# An Antibody Against a Fungal Yippee Domain

A tyrosine stands in a helical stretch of the target, with acidic side chains on both sides. Nearby lie a cysteine-containing loop and a proline-rich segment. This site belongs to a Yippee domain-containing protein from the Fusarium fujikuroi species complex, and the binder is an antibody Fv.

Target sequence: MCSIVTINFYCKRCGTYLGNTVEDRKCAAARLGGRNYHRRGPERRTETYRLKWTDCDDCQYEYSVYCDAIRSGISYPIPNPPFN

Starting antibody: VH: EVQLQESGPSLVKPSQTLSLTCSVTGDSFTYKMWSWIRKFPGNKLEYMGYISSGGVTLYHPSLKSRISITRDTSKNQHYLQLSSVTTEDTATYYCANGALSYWGEGTLVTVSA VL: DIVLTQSPATLSVTPGDSVSLSCRASQSVSNELHWYQQKSHESPRLLIKYASTSLSGIPSRFSGSGSGTDFTLSINSVETEDFGMYFCQQFRTPSLTFGGGTKLEIK

Backbone model:
């Protein structure tokens, strides 16, 4: 185990924090079979991933409200940011 | 950690405008949808409306003539105004995110002469 | 508007009992129904989303079932901390509505 990586997820559309996962990742030295490269213990790193709005509860709700307004013929403004 | 906090007067006289502020910390504000909900004596919950990510509002039909929800993205705040209040508007007022998955602590507003 | 009718209005139980709370919608809401718990002087807490989806930090004794018009919140082996109000809420329409609630109280 060469690093412990926390992966933080954010909504690509609204920026809401969507949670994290923690992964153990082997480094190149570990993949080559070298055990000496782990003498200091694992490094800790953070990575960020952006997920589509369909993975965000806030955006999904706003989309349903937007779609219902269109279906009902109710006047409504353009969502910002747009859904895509 | 997301936190929402309602603030404003706890006592409002009939015919006045009720004005509340929701302050948001620990989350993205600018591109999100924010909601207001109230709970009447007797445990009845009423969804009052939202302000969308685009700054657009939708209001409960019974409140439409009296309600205004606005926001200030530079302060991470959104606001509720309810005009021409009566004693029937006495309730605990909550702000929440659009999906209603996290709520403020709530603030009791009493409308009384 | 979609009317949500919760029954019973009050449910008196002894800790350790298993119970079911009913929510019925006046028209189909598909799976777009949430369950909330509210204890005295607290804000509502989301327990179950989309009729049956569990949330992190919610005890596993809470589960939801149903779709369309008939929904059930089940609590397996009620604990003393579970007493309070339970609300269902639909989000099928933008004019969100809540049920009238079920009070879970100690016998």
């Amino acid at each position: 185990m060469c690093s412990i990586v926390t992966i933080n997820f954010y909504c690509k559309r609204c920026g809401t924090y969507l949670g994290n996962t923690v992964e153990d990742r082997k480094c190149a030295a570990a993949r080559l079979g070298g055990r000496n490269y782990h003498r200091r213990g694992p490094e800790r790193r953070t990575e960020t991933y952006r997920l589509k709005w369909t993975d965000c509860d806030d955006c999904q709700y706003e989309y349903s409200v937007y779609c219902d307004a269109i279906r009902s013929g109710i006047s409504y403004p353009i969502p910002n940011p747009p859904f895509n | 950690e997301v936190q929402l906090q309602e603030s404003g007067p706890s006592l409002v006289k009939p015919s006045q405008t009720l004005s509340l502020t929701c302050s948001v910390t620990g989350d993205s504000f600018t591109y999100k949808m924010w909601s207001w909900i109230r709970k009447f004596p007797g445990n009845k919950l009423e969804y009052m409306g939202y302000i969308s990510s685009g700054g657009v509002t939708l209001y409960h039909p019974s409140l439409k003539s009296r309600i205004s929800i606005t926001r200030d993205t530079s302060k991470n705040q959104h606001y509720l105004q309810l005009s021409s209040v009566t004693t029937e508007d006495t309730a605990t007022y909550y702000c929440a995110n659009g999906a209603l998955s996290y709520w403020g602590e709530g603030t009791l507003v009493t409308v009384s002469a | 508007d979609i009317v949500l009718t919760q029954s019973p209005a009050t449910l008196s139980v002894t800790p350790g009992d298993s119970v079911s709370l009913s929510c019925r919608a006046s028209q189909s809401v598909s799976n777009e129904l949430h369950w909330y718990q509210q204890k005295s002087h607290e804000s509502p807490r989301l327990l179950i989303k989309y009729a049956s989806t569990s949330l992190s930090g919610i005890p596993s004794r809470f589960s939801g079932s149903g779709s369309g018009t008939d929904f059930t919140l089940s609590i397996n082996s009620v604990e003393t901390e579970d007493f309070g109000m339970y609300f269902c809420q639909q989000f099928r329409t933008p004019s969100l509505t809540f049920g009238g609630g079920t009070k879970l109280e100690i016998k």

Every structure here, like every gain, loss or neutral effect, is computed rather than measured. Residues are numbered sequentially along each chain, not by an antibody convention. Each round mutates the current lead, the best design so far, and is compared with it.

## 1. Heavy-chain S52T

Heavy-chain S52, in CDR-H2, only grazes target E62. With threonine in its place, predicted affinity is neither raised nor lowered. The new side chain brushes target E62 and Y76, apparently too lightly for its extra methyl group to matter. The starting design remains the lead.

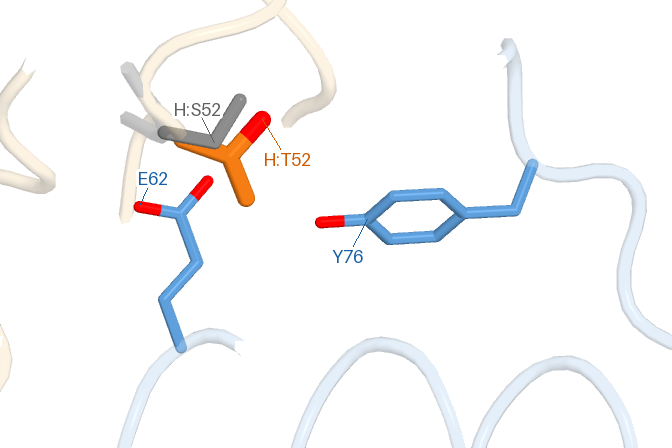
Heavy-chain S52T beside target E62 and Y76, with the old side chain gray, the new one orange and target residues blue. In every panel, a dashed line is a polar contact in that particular model; some don't hold up in repeat predictions, and the text doesn't count them.

## 2. Heavy-chain V56I/A99G and light-chain F91I

Heavy-chain V56 rests against target P77, and light-chain F91 against target Y61. Heavy-chain A99 lies against target D57 and D58, with a backbone hydrogen bond to D58. Replacing all three tends to worsen predicted binding, and they are left as they were. No reliable pose emerges. Removing a methyl group and an aromatic ring could loosen the fit along the helix, but no single mutation can be blamed.

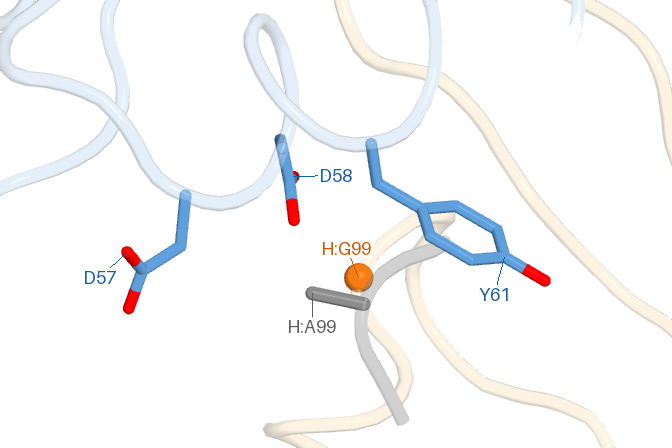
Heavy-chain A99G with target D57, D58 and Y61.

## 3. Heavy-chain A99R

Here only the CDR-H3 alanine against target D57 and D58 changes. The substitution seems to hurt modelled binding and is discarded. Again the pose is uncertain. Arginine complements aspartate in charge, but a position whose backbone already bonds to the target may have no room for so long a side chain.

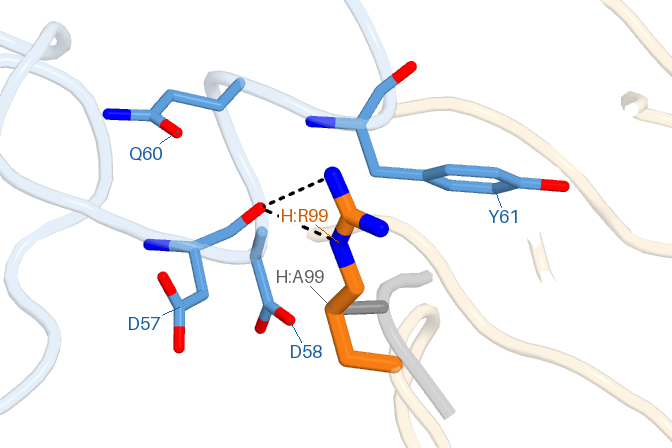
Heavy-chain A99R with target D57, D58, Q60 and Y61.

## 4. Heavy-chain G98R and light-chain K49R/P94Y

Heavy-chain G98 skims target D58 and Y61. Light-chain K49, a framework residue, forms a salt bridge with target D57, while light-chain P94 meets target V65 and D68. The computed change in binding is a decrease, so the lead stands. The complex cannot be modelled with confidence. All three replacements are larger, making crowding a plausible cause, though their effects cannot be separated.

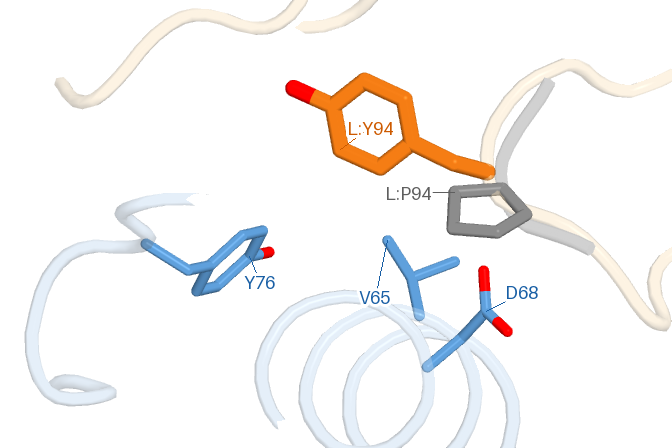
Light-chain P94Y with target V65, D68 and Y76.

## 5. Heavy-chain S53W

Heavy-chain S53 hydrogen-bonds to target R13, E62 and the backbone of N80. Tryptophan probably makes no real difference to predicted affinity and is not adopted. It gives up those bonds and leans on target N80, while heavy-chain V56 reaches target Y76 and the backbone of heavy-chain G98 bonds to target D58. The gains may roughly offset the losses.

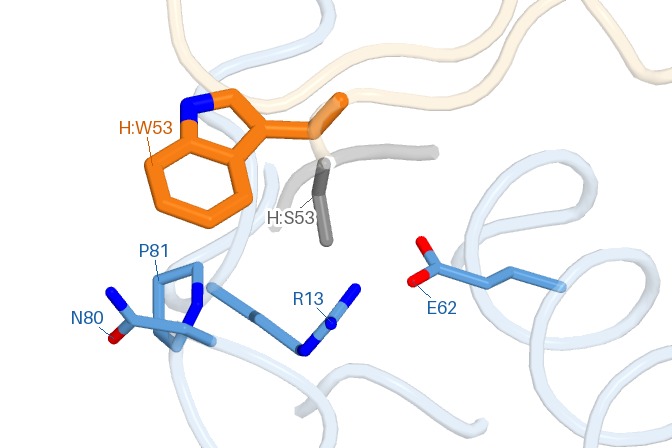
Heavy-chain S53W with target R13, E62, N80 and P81.

## 6. Heavy-chain Y31R/G54V

Heavy-chain Y31, in CDR-H1, lies against target C14 and P81, while heavy-chain G54, in CDR-H2, hardly meets target E62 and N80. With both mutations, predicted affinity is raised, and this design becomes the current lead.

The arginine makes only glancing contact, but the valine settles against target Y76, P77 and P79. Heavy-chain S52 and V56 also engage target Y76, although heavy-chain S53 loses its bonds to target R13 and N80. Valine suits a surface of aromatic and proline rings, which may explain the gain, but neither mutation is tested alone.

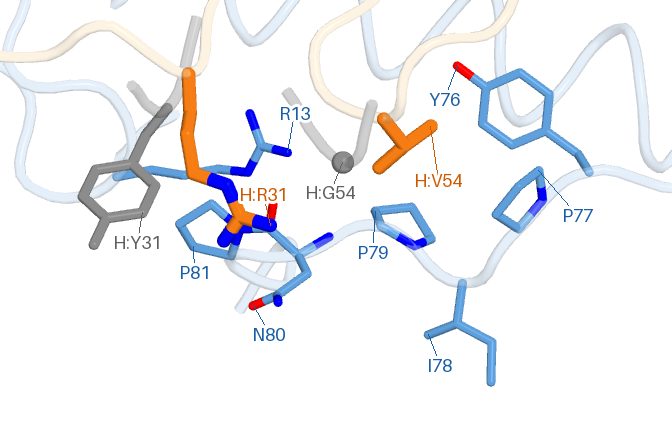
Heavy-chain Y31R/G54V with target R13 and the segment from Y76 to P81.

## 7. Heavy-chain S52T

In the current lead, heavy-chain S52 hydrogen-bonds to target Y76. Threonine here tends to improve predicted binding and is carried forward. It keeps that bond and adds packing against target E62, and heavy-chain S53 regains its bond to target R13, though contacts with target V65 and D68 lapse elsewhere. The same mutation was neutral in round 1, so the intervening changes presumably position the loop to use the methyl group.

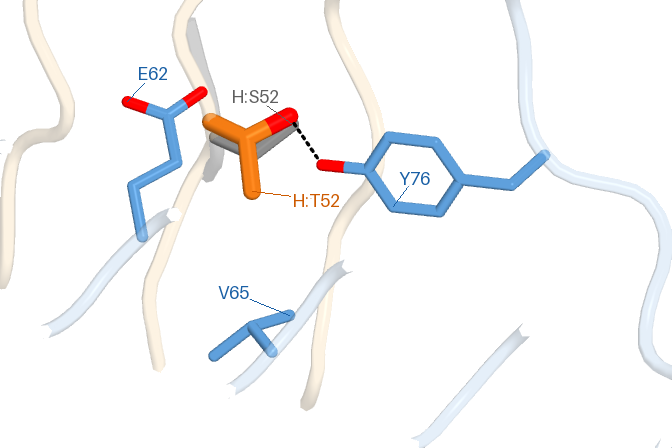
Heavy-chain S52T with target E62, V65 and Y76.

## 8. Heavy-chain T30R

Heavy-chain T30, in CDR-H1, has no lasting contact with the target. The change to arginine seems to do nothing for modelled binding, and the lead is unchanged. The longer side chain finds no partner either, which probably explains the indifference.

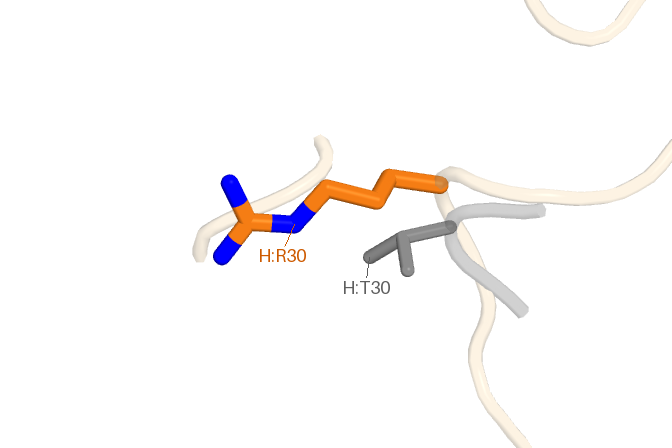
Heavy-chain T30R, with no target residue near enough to draw.

## 9. Heavy-chain N97D

Heavy-chain N97, in CDR-H3, touches and hydrogen-bonds to target D58. Aspartate brings no appreciable change in computed binding and is not kept. It still touches target D58, but trades the hydrogen bond for a close approach of like charges. That would ordinarily be unfavorable, and the contacts do not explain why it is tolerated.

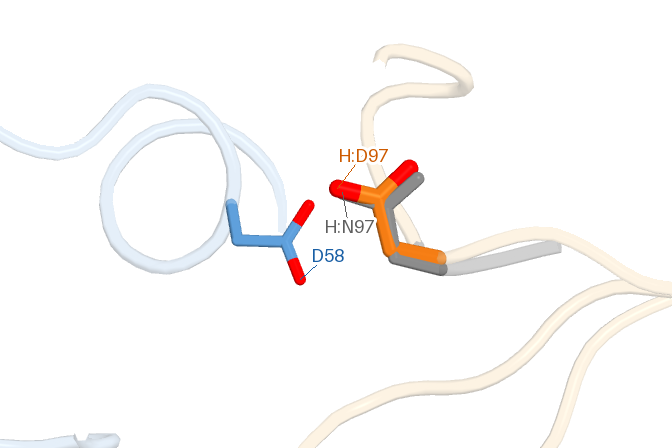
Heavy-chain N97D beside target D58.

## 10. Light-chain Y50L

Light-chain Y50, in CDR-L2, only brushes target D57 and Q60 in the current lead. Leucine probably leaves predicted affinity where it is, so the tyrosine stays. The leucine makes no steady contact, while heavy-chain Y50 picks up target Y61. There seems to have been little to lose at this stage.

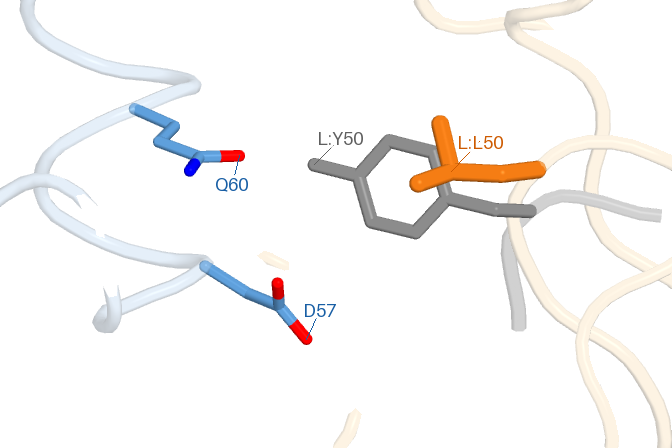
Light-chain Y50L with target D57 and Q60.

## 11. Heavy-chain S28N/T30R/N97Q

Heavy-chain S28 grazes target C14, heavy-chain T30 has no stable partner, and heavy-chain N97 bonds to target D58. With the three mutations, predicted affinity rises, giving a new lead.

Heavy-chain N28 now rests on target C14, and heavy-chain R30 and R31 bond to the backbones of target N80 and R13, respectively. Heavy-chain Q97, one methylene longer than asparagine, bonds to both target T16 and D58, while heavy-chain K32 loses its hydrogen bond and salt bridge to that same pair. The gain may come from this reorganized polar network. Heavy-chain T30R was neutral alone, so any benefit from it appears to depend on its companions.

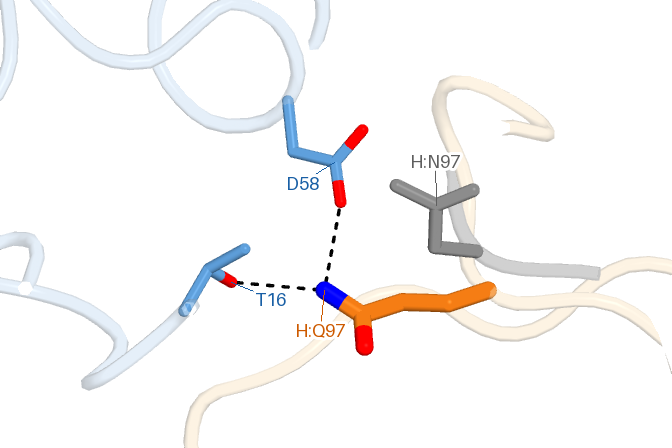
Heavy-chain N97Q with target T16 and D58.

## 12. Heavy-chain T52S/V54S and light-chain P94G

Heavy-chain T52 touches target E62 and bonds to Y76, heavy-chain V54 covers target Y76, P77, P79 and N80, and light-chain P94 just reaches target Y61. Shrinking all three tends to weaken predicted binding, and the lead is retained.

Heavy-chain S52 keeps its contact with target E62 but lacks the bond to Y76, heavy-chain S54 merely skims the proline-rich segment, and light-chain G94 stays marginal. Lost nonpolar packing is a likely cause, consistent with rounds 6 and 7, though the mutations are not separated here.

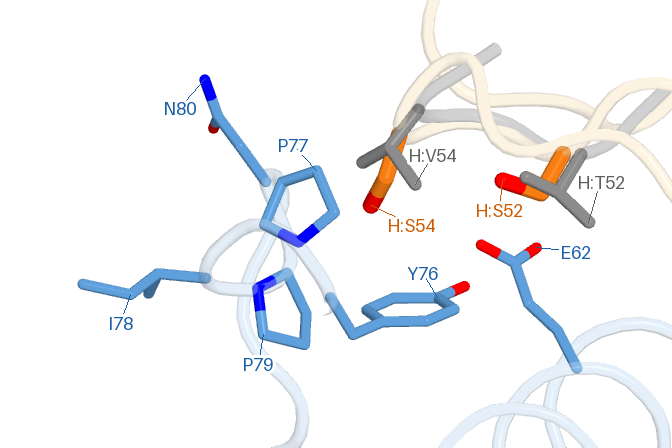
Heavy-chain T52S/V54S with target E62 and the segment from Y76 to N80.

## 13. Light-chain S95L

Light-chain S95, in CDR-L3, makes no sustained contact with the target. The change to leucine seems to help modelled binding and joins the lead. The leucine has no steady target contact either. Instead, neighboring light-chain P94 gains a backbone hydrogen bond to target Y61 and contact with D68, heavy-chain M33 meets target E62, and light-chain F91 leaves target Y61. The effect is presumably indirect, perhaps through the way CDR-L3 sits.

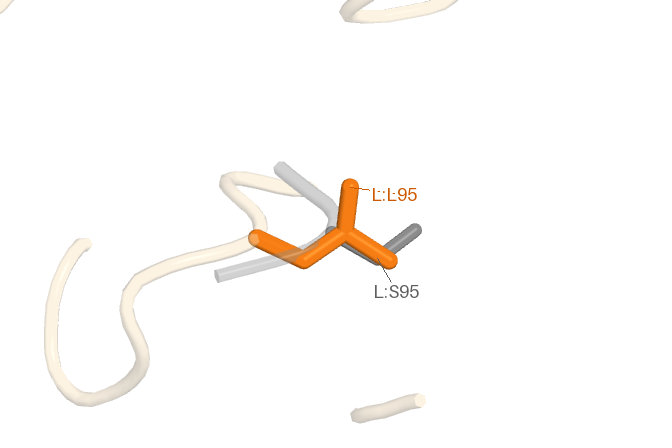
Light-chain S95L, with no target residue close enough to show.

## 14. Light-chain L55V

Light-chain L55, in CDR-L2, does not consistently touch the target. With valine, computed binding is essentially unchanged, and the leucine stays. The smaller side chain is also out of contact, so the interface probably does not register the difference.

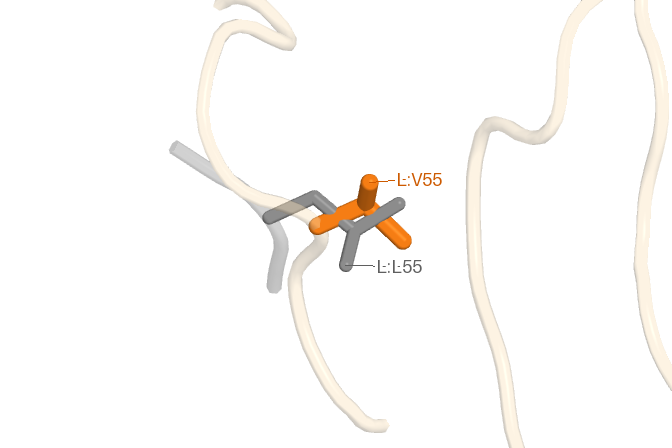
Light-chain L55V, with no target residue in drawing range.

## 15. Light-chain S54L/F91S

Neither light-chain S54 nor F91 has a steady target contact in the current lead. Mutating both probably makes no real difference to predicted affinity, and neither change is kept. The replacements form no lasting contacts. Having left target Y61, the phenylalanine ring appears dispensable.

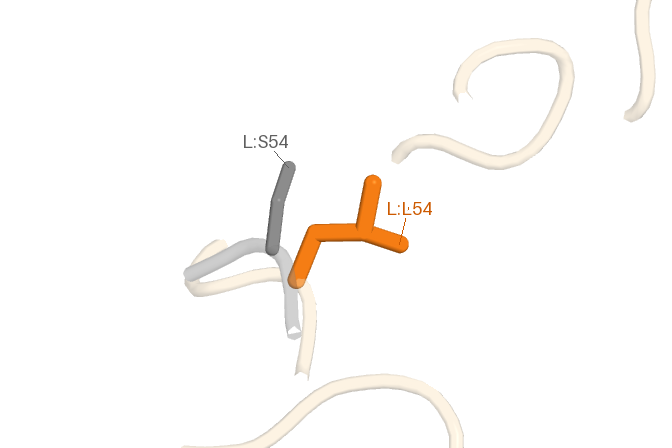
Light-chain S54L, with no target residue near enough to appear.

## 16. Light-chain S54L

The same noncontacting CDR-L2 serine now changes alone. Predicted affinity is neither raised nor lowered, and the lead stands. The leucine again finds no partner, which suggests that round 15 reflects two neutral mutations rather than opposing effects that cancel.

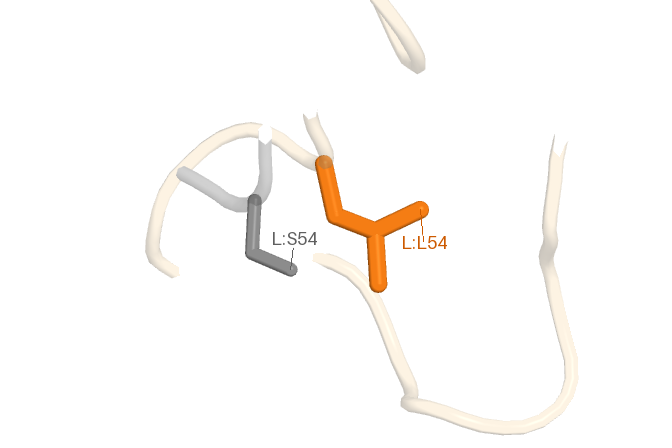
Light-chain S54L alone, with no target residue close enough to draw.

## 17. Heavy-chain S53I

Heavy-chain S53 hydrogen-bonds to target R13 and E62, and its backbone also bonds to E62. Isoleucine worsens predicted binding sharply and is rejected. It touches target E62 but makes none of those bonds. Nearby, heavy-chain R30 loses its bond to target N80, heavy-chain T52 leaves target E62, and heavy-chain V54 leaves target P79.

A branched, nonpolar group is a poor partner for charged residues. Yet tryptophan was tolerated in round 5, so much of the cost may lie in disturbing neighboring contacts that the starting design lacked.

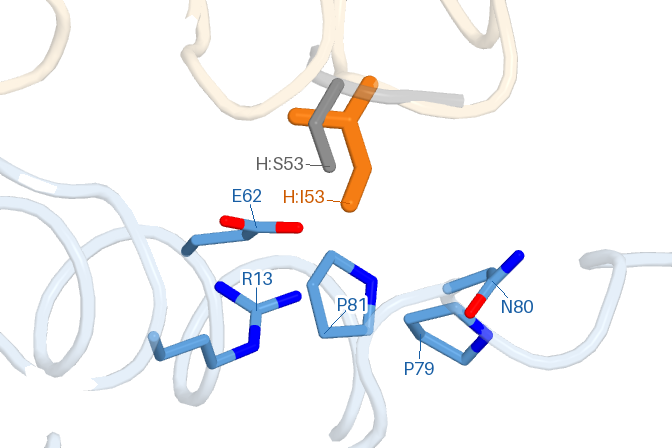
Heavy-chain S53I with target R13, E62, P79, N80 and P81.

## 18. Heavy-chain S53N

Asparagine now replaces the same serine that links target R13 and E62. The change seems to hurt modelled binding and is not kept. Asparagine bonds to target E62 and the backbone of N80, but the bond to R13 and the serine's backbone bond to E62 disappear, along with the same neighboring contacts as in round 17. Polarity may soften the penalty relative to isoleucine, but the remodelled loop appears to need a small residue too.

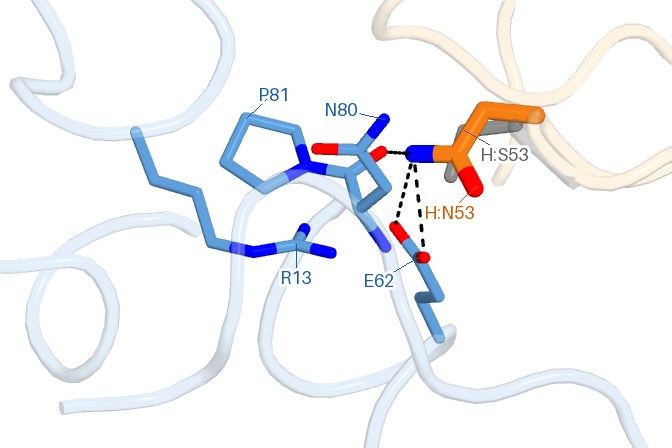
Heavy-chain S53N with target R13, E62, N80 and P81.

## The resulting design

The best design overall is the lead from round 13, carrying heavy-chain S28N/T30R/Y31R/S52T/G54V/N97Q and light-chain S95L. It is predicted to bind far better than the starting antibody, and its interface is modelled with confidence.

Final antibody: VH: EVQLQESGPSLVKPSQTLSLTCSVTGDNFRRKMWSWIRKFPGNKLEYMGYITSVGVTLYHPSLKSRISITRDTSKNQHYLQLSSVTTEDTATYYCAQGALSYWGEGTLVTVSA VL: DIVLTQSPATLSVTPGDSVSLSCRASQSVSNELHWYQQKSHESPRLLIKYASTSLSGIPSRFSGSGSGTDFTLSINSVETEDFGMYFCQQFRTPLLTFGGGTKLEIK

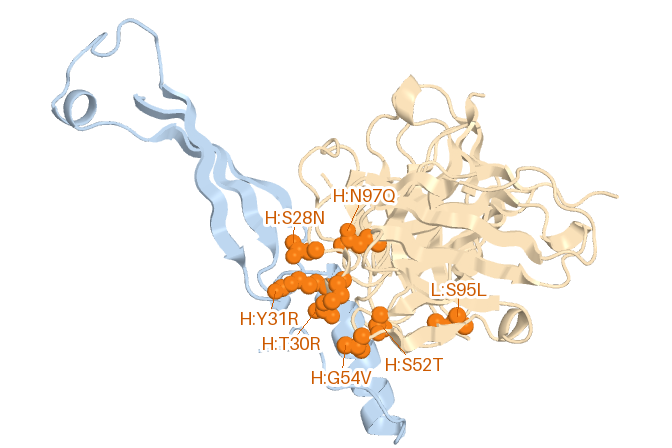
The whole final complex, with the target pale blue, the antibody pale orange and side chains that differ from the start as orange spheres.

## What the target wants

Around target Y76, P77 and P79, the predictions favor compact nonpolar side chains, supplied by heavy-chain V54 and V56. Heavy-chain T52 adds a hydroxyl for target Y76 and packing against E62. Between target R13 and E62, they favor a small hydrogen-bonding residue, heavy-chain S53.

Target Y61 is surrounded by heavy-chain M33, Y50 and A99 and light-chain L96, all offering nonpolar surface. The acidic pair beside it takes hydrogen-bond donors and a positive charge: heavy-chain Q97, S101 and the backbone of A99 for target D58, and light-chain K49 and Y50 for target D57. Heavy-chain R30 and R31 use their long side chains near target N80 and R13, where both bond to the backbone. Light-chain L95 is favored without touching the target steadily.

The predictions argue against arginine at heavy-chain 99, enlarging heavy-chain 53 once its neighbors are engaged, and shrinking heavy-chain 52 and 54 together with light-chain 94. They offer little reward at light-chain 54 and 55. Finally, they favor retesting a neutral mutation after nearby residues change, because its value can depend on its surroundings.